Target, ACR from Pelotomaculum: MQLMNITNGAVLAEVIRVAGDFKTRLKGLIGRTGLKDDEALIIQPCSSVHTCFMSFTIDVVFLSSELYILRTMEHMRPYRFSPIIAGSRMVVELPAGRLAATSTGVGHQLKLLVKEAL

Starting binder, a nanobody numbered sequentially along its chain: QVQLVESGGGSVQAGGSLRLSCAASGVTDSILLWGWFRQAPGKQREFVAAILKIVNLPYYADSVKGRFTITRDNAKNTMYLQMDSLKPEDTAVYYCNANVVEGGVVRSPYWGQGTQVTVSS

Here is the predicted structure of the unmutated complex.
Amino acid sequence: MQLMNITNGAVLAEVIRVAGDFKTRLKGLIGRTGLKDDEALIIQPCSSVHTCFMSFTIDVVFLSSELYILRTMEHMRPYRFSPIIAGSRMVVELPAGRLAATSTGVGHQLKLLVKEAL
Amino acid sequence: QVQLVESGGGSVQAGGSLRLSCAASGVTDSILLWGWFRQAPGKQREFVAAILKIVNLPYYADSVKGRFTITRDNAKNTMYLQMDSLKPEDTAVYYCNANVVEGGVVRSPYWGQGTQVTVSS
């Protein structure tokens, strides 16, 4: 399964994790020093995030119901809070610097692809 | 254990319609991506349609866009594929599939048993 920026063709992640609440998100992050380069964490439902109890920086993407990027937060440090992003239905957390490395920004559209779909 | 059960297959003439159903049971966390693949005799399995459950966003293969519609009923834990304007080339075994979240990780997809769709000229 891939998370792709279909506006520019870049692959953002190939390992997908999902958290439905803060407790599940925290359990998946305990003891980690970062997200792996090919990893993405999807958070649902979500219109705001915080990085409390994290020990590393991340990139954050706020997405509409059609997966258009409404807002990005690059290199979001631990113990920070985002504003509430109107219209956000899904949030994706990526390794810090992934957005810059893929030229991914507001107005771009993402897609989840099944790798076995040809 | 996750189980996917397809129903609604059958035979129709070209231009006809069918509605496939996929009932899911044994899902402990959630379904991330829920969809349909098909396999015609002697061909590779190909993607037909899927829905991203988180935001209720459908995806379609180009060959079925405008003819097929994917929907779901959360209360019944069932996904549907409405197939309109059917063509002989739509003849295949249709498989329901789901990428399920288990322990926060997206697993390899679960597959149903398949249901035969036959479209005659």

The site spans target strands carrying I16, V18, L67, M90 and L112, and loops carrying M1 and V114. The binder's CDR1 lies against target M1, CDR2 reaches from target Q44 to K111, and CDR3 forms backbone hydrogen bonds with target I16 and V18. Every structure and outcome here is computed, with no measurement behind it. Each design mutates the best design so far.

Q: Binder L32 in CDR1 touches target M1, V18 and L112, and I54 in CDR2 touches target Q44 and M90. Is the L32F, I54F variant predicted to hold the target more tightly?

A: Seemingly yes. F32 keeps the same partners, while F54 adds target P45 and R89. The broader rings probably cover more surface, though their separate effects are unknown. Both mutations carry forward.

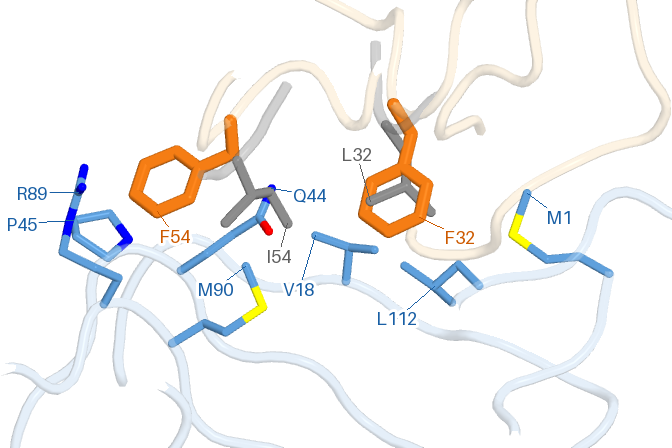
L32F and I54F near target M1, V18, Q44 and M90, with old side chains gray, new ones orange and target residues blue. These views use one predicted model apiece and draw its polar contacts as dashes; the text goes by what most predictions agree on, which may be fewer bonds.

Q: Binder F54 rests on target Q44, P45, R89 and M90, and G104 in CDR3 bonds backbone to backbone with target V18. Which way, if any, would F54L with G104F move predicted binding?

A: Sharply downward. No reliable complex emerges, so there are no new contacts to read. Losing the ring at 54 or crowding the backbone bond at 104 could be responsible.

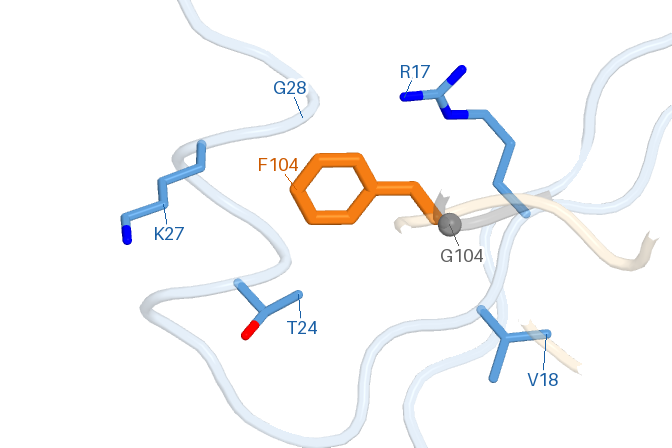
G104F beside target R17, V18 and T24.

Q: Binder F32 lies against target M1, V18 and L112, while in CDR3, N99 touches target M1. What affinity change is expected from F32N, N99Q and V101Q, the last at a position that met target V18 in the starting design?

A: A large decrease, and the binder finds no convincing placement. Replacing two hydrophobic side chains with amides plausibly suits this greasy patch poorly, but no single mutation can be blamed.

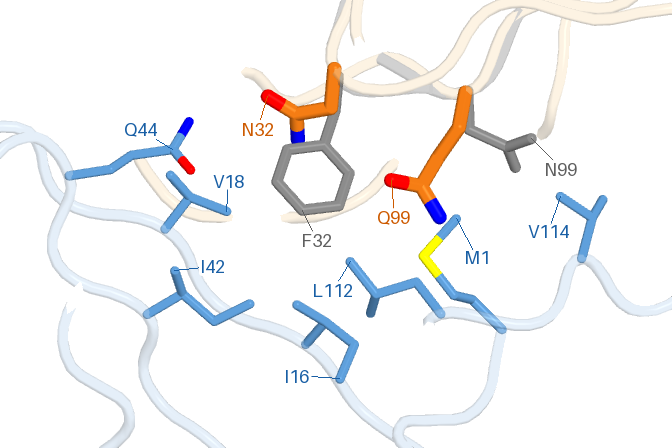
F32N and N99Q laid onto the earlier design's pose, near target M1, V18 and L112.

Q: In the binder's CDR2, K53 has no lasting target contact, and Y59 touches target K111 and hydrogen-bonds to the backbone of target L112. G104 pairs with target V18. Are K53I, Y59T and G104H together predicted to hurt or help binding?

A: They help. H104 keeps the backbone bond and reaches target T24 on a helix. I53 still has no steady partner, and T59 keeps K111 but gives up the hydrogen bond. Binder F32 gains target I42, while binder L33, F37 and V106 lose target V114, E116 and M1 respectively. The new packing may outweigh the losses, but the credit is shared. All three carry forward.

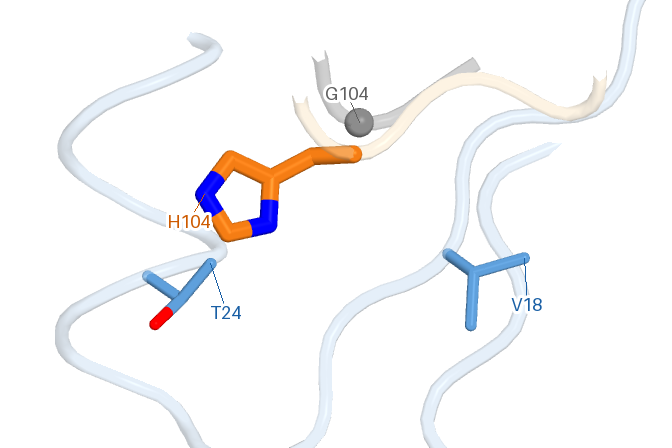
G104H beside target V18 and T24.

Q: Binder L52 in CDR2 sits against target L67 and L112. Does L52F give a tighter modelled grip?

A: Seemingly not; the grip loosens greatly, and the pose becomes uncertain. Phenylalanine is hydrophobic too, so shape is the likely problem: the space by these two target leucines may not accept a rigid ring.

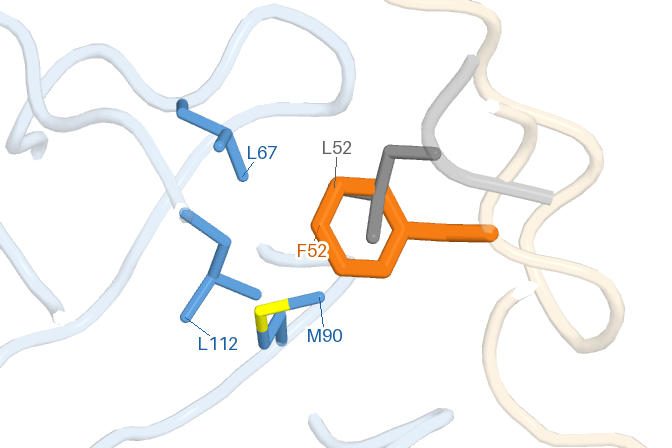
L52F among target L67, M90 and L112.

Q: Binder L33 in CDR1 touches target M1, and N97 in CDR3 only grazes target V114. In what direction, if any, would L33I with N97T shift predicted binding?

A: It stays about where it was. I33 keeps M1 and adds V114, T97 has no steady contact, and binder F32 loses target I42, among other small shifts. These modest swaps seem tolerated, but the best design so far stands.

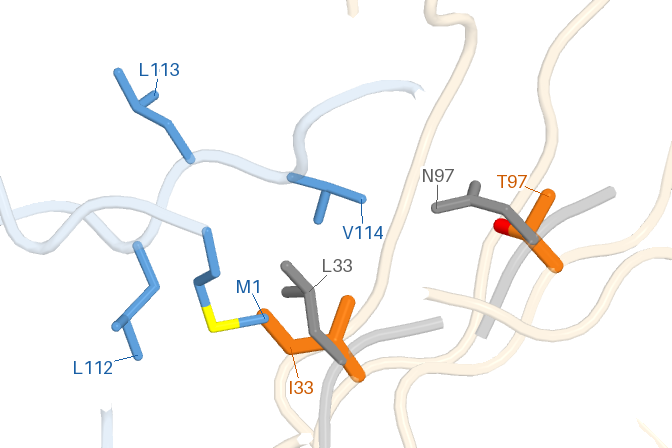
L33I and N97T near target M1, L112 and V114.

Q: Binder L52 meets target L67 and L112, and V55 in CDR2 meets target S65, R89 and M90. What is the expected affinity change for L52P with V55I?

A: A large decrease, with no trustworthy pose. Proline shortens the side chain and restricts the backbone, which could disturb CDR2. That fits a need for leucine's shape at 52, although V55I may contribute.

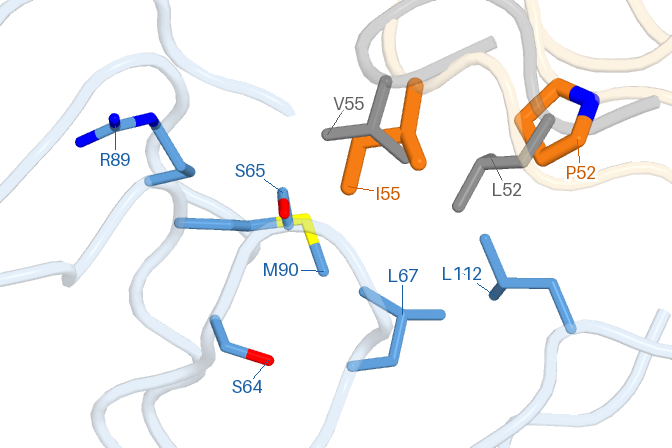
L52P and V55I near target S65, L67, R89 and L112.

Q: Binder L33 touches target M1, V55 touches target S65, R89 and M90, and L57 in CDR2 touches target E66 and L67. Should we expect L33W, V55T and L57Y to hurt or help binding?

A: They hurt. W33 adds target L112 and V114 and a hydrogen bond to the L112 backbone. T55 bonds to the backbone of target S65 but leaves R89 and M90, and Y57 leaves L67. The new hydrogen bonds apparently do not repay the lost packing along CDR2.

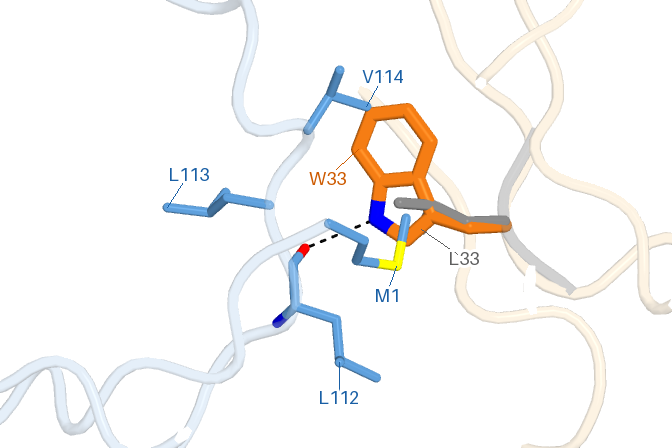
L33W beside target M1, L112 and V114.

Q: Binder N97 skims target V114, and V106 in CDR3 both lies against target I16 and bonds to its backbone. Is the N97I, V106I variant predicted to hold on more tightly?

A: Seemingly not; its grip is far looser. Yet I97 now presses on V114, and I106 keeps its bond while adding target M1 and V18. The contacts do not explain the loss.

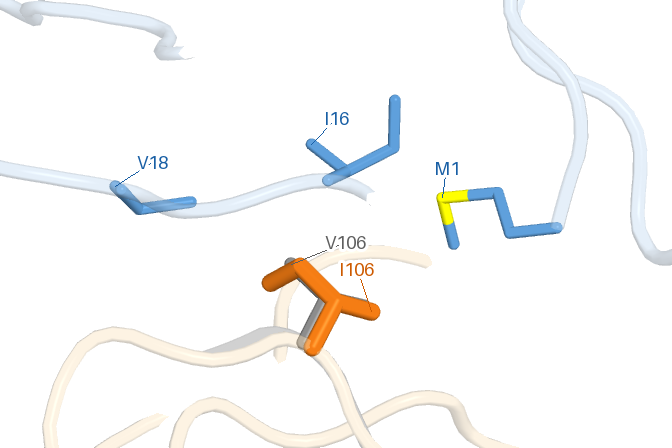
V106I beside target M1, I16 and V18.

Q: Binder F32 nestles among target M1, V18, I42 and L112. Where would F32H take predicted binding?

A: Steeply downward, leaving no dependable model of the complex. Histidine retains a ring but is smaller and more polar. Like the design containing F32N, this suggests that the patch needs a hydrophobic partner.

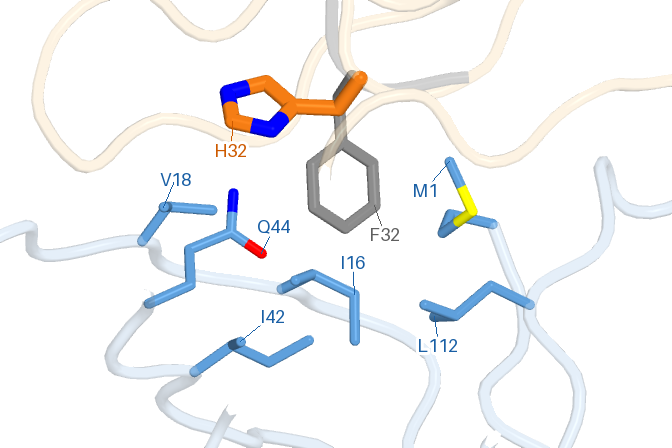
F32H laid onto the earlier design's pose, among target M1, V18, I42 and L112.

Q: Binder N97 makes only glancing contact with target V114. What affinity change is expected from N97L alone?

A: A large decrease. L97 packs against V114 and binder V106 regains target M1, while binder V55 loses target M90. Those shifts hardly account for so large a drop. Since the design with I97 also falls and the one with T97 holds level, this position may favor a small polar residue.

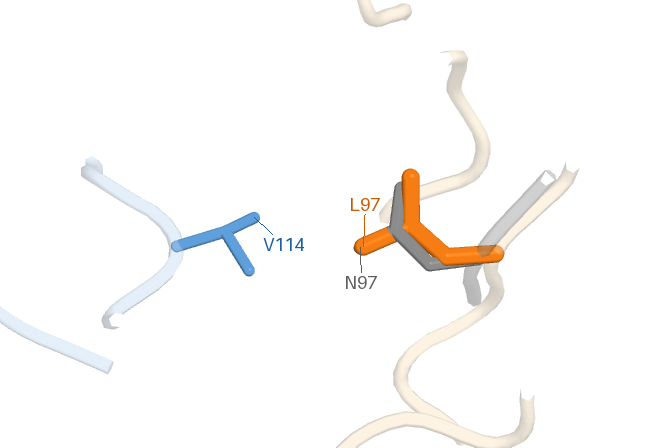
N97L beside target V114.

Q: Binder F32 contacts target M1, V18, I42 and L112, and H104 bonds to target V18 and touches target T24. Would F32G with H104F hurt or help modelled binding?

A: They hurt badly, and no clear binding position remains. Glycine removes the whole side chain from the hydrophobic patch, which may be reason enough. F104 has now appeared in two poorly scoring designs, but never alone.

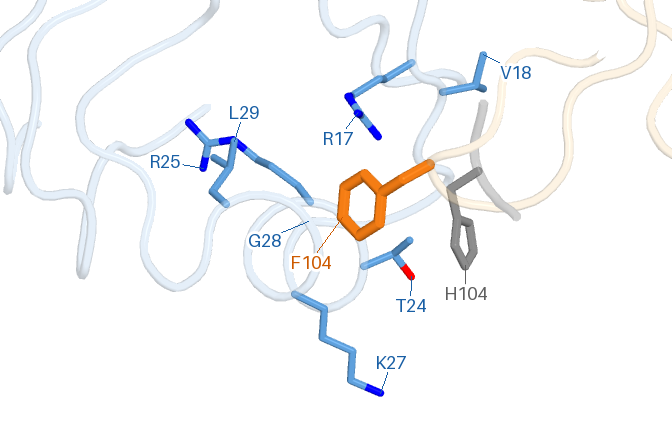
H104F laid onto the earlier design's pose, near target R17, V18 and T24.

Q: Binder F54 covers target Q44, P45, R89 and M90, and T59 touches target K111. Does restoring the starting residues, with F54I and T59Y, tighten the predicted hold?

A: Seemingly not; it loosens. I54 gains a backbone hydrogen bond with Q44 but loses P45 and R89, while Y59 touches only K111. The reduced coverage at 54 is a plausible cause, though the tyrosine may share in it.

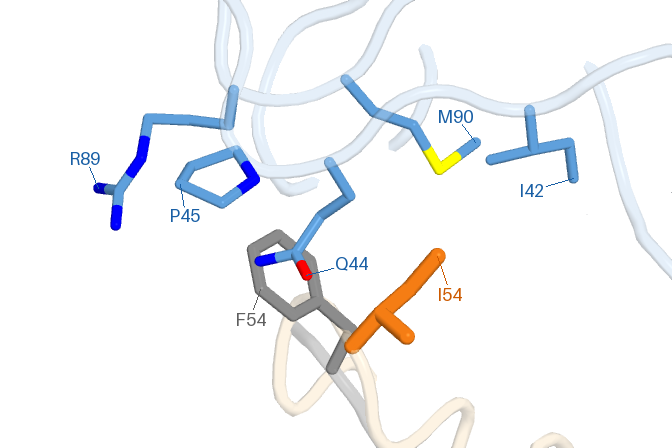
F54I near target Q44, P45, R89 and M90.

Q: Binder L52 contacts target L67 and L112, and T59 contacts target K111. In what direction, if any, is L52D with T59L expected to move binding?

A: Far downward, without a credible pose. Burying a charged aspartate against two leucines is probably costly, in keeping with the other losses when 52 changes. This says little about L59 itself.

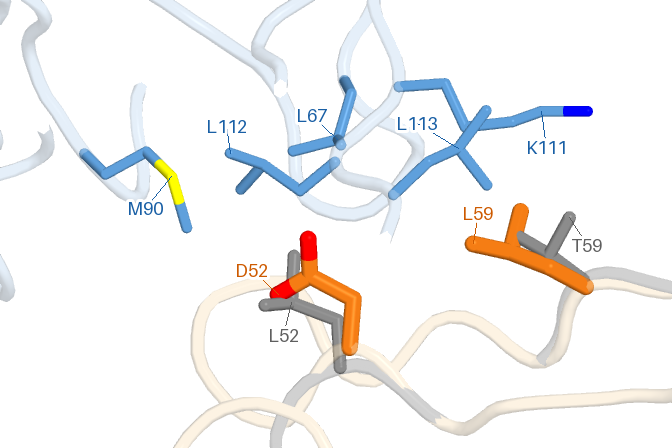
L52D and T59L laid onto the earlier design's pose, near target L67, K111 and L112.

Q: Binder L33 meets target M1, F54 meets target Q44, P45, R89 and M90, and P109 in CDR3 brushes target V114. What is the expected affinity change for L33Y, F54V and P109M?

A: A large decrease. Y33 adds V114, and M109 packs against target V114 and E116. However, V54 keeps only Q44, and binder T59 loses target K111. Every design that shrinks F54 fares worse, which points to the lost ring, although each has other mutations too.

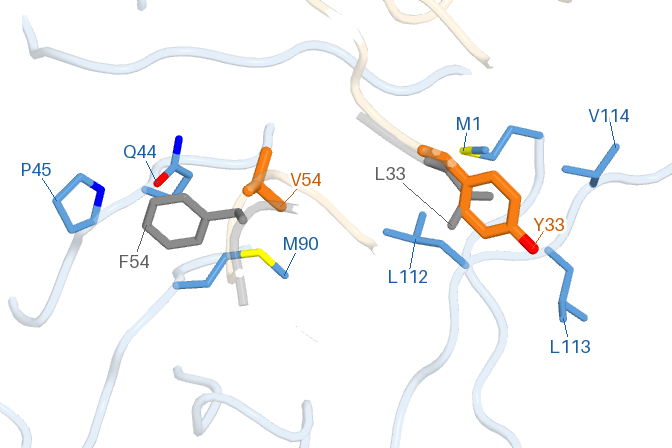
F54V and L33Y near target M1, Q44, M90 and V114.

Q: Binder T59 touches only target K111. Is T59W predicted to hurt or help binding?

A: It helps. W59 keeps K111 and adds target L67 and L112, while binder F37 and V106 regain target E116 and M1. The broad indole probably bridges the lysine's aliphatic stem and the two leucines, a span neither threonine nor tyrosine achieves. The mutation carries forward.

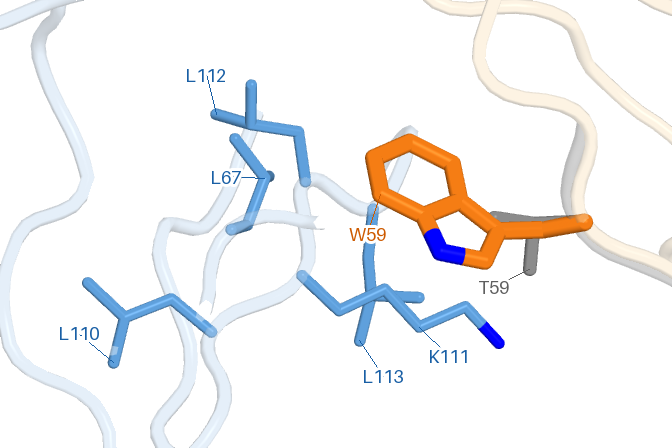
T59W beside target L67, K111 and L112.

That design is the best overall. It carries L32F, K53I, I54F, Y59W and G104H relative to the start, has a confidently modelled interface, and is predicted to bind far better.

Final sequence: QVQLVESGGGSVQAGGSLRLSCAASGVTDSIFLWGWFRQAPGKQREFVAAILIFVNLPWYADSVKGRFTITRDNAKNTMYLQMDSLKPEDTAVYYCNANVVEGHVVRSPYWGQGTQVTVSS

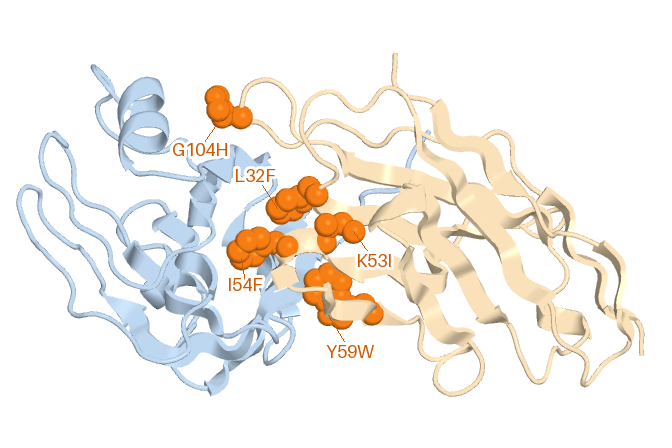
The whole final complex, with the target pale blue, the binder pale orange and side chains that differ from the start as orange spheres.

The predictions favor hydrophobic side chains fitted closely to each patch of this target. On the binder, that means phenylalanine at 32 against target M1, V18, I42 and L112, leucine at 52 against target L67 and L112, and tryptophan at 59 across target L67, K111 and L112. Phenylalanine also appears to suit 54, over target Q44, P45, R89 and M90, with binder V55 and L57 extending the packing. In CDR3, binder H104 and V106 supply backbone bonds to target V18 and I16, though the histidine's own contribution is never isolated.

The predictions disfavor polar residues or glycine at 32, a ring, proline or charge at 52, smaller side chains at 54, and leucine or isoleucine at 97. Extra contacts or hydrogen bonds alone do not ensure better modelled binding, especially when they come at the expense of existing packing.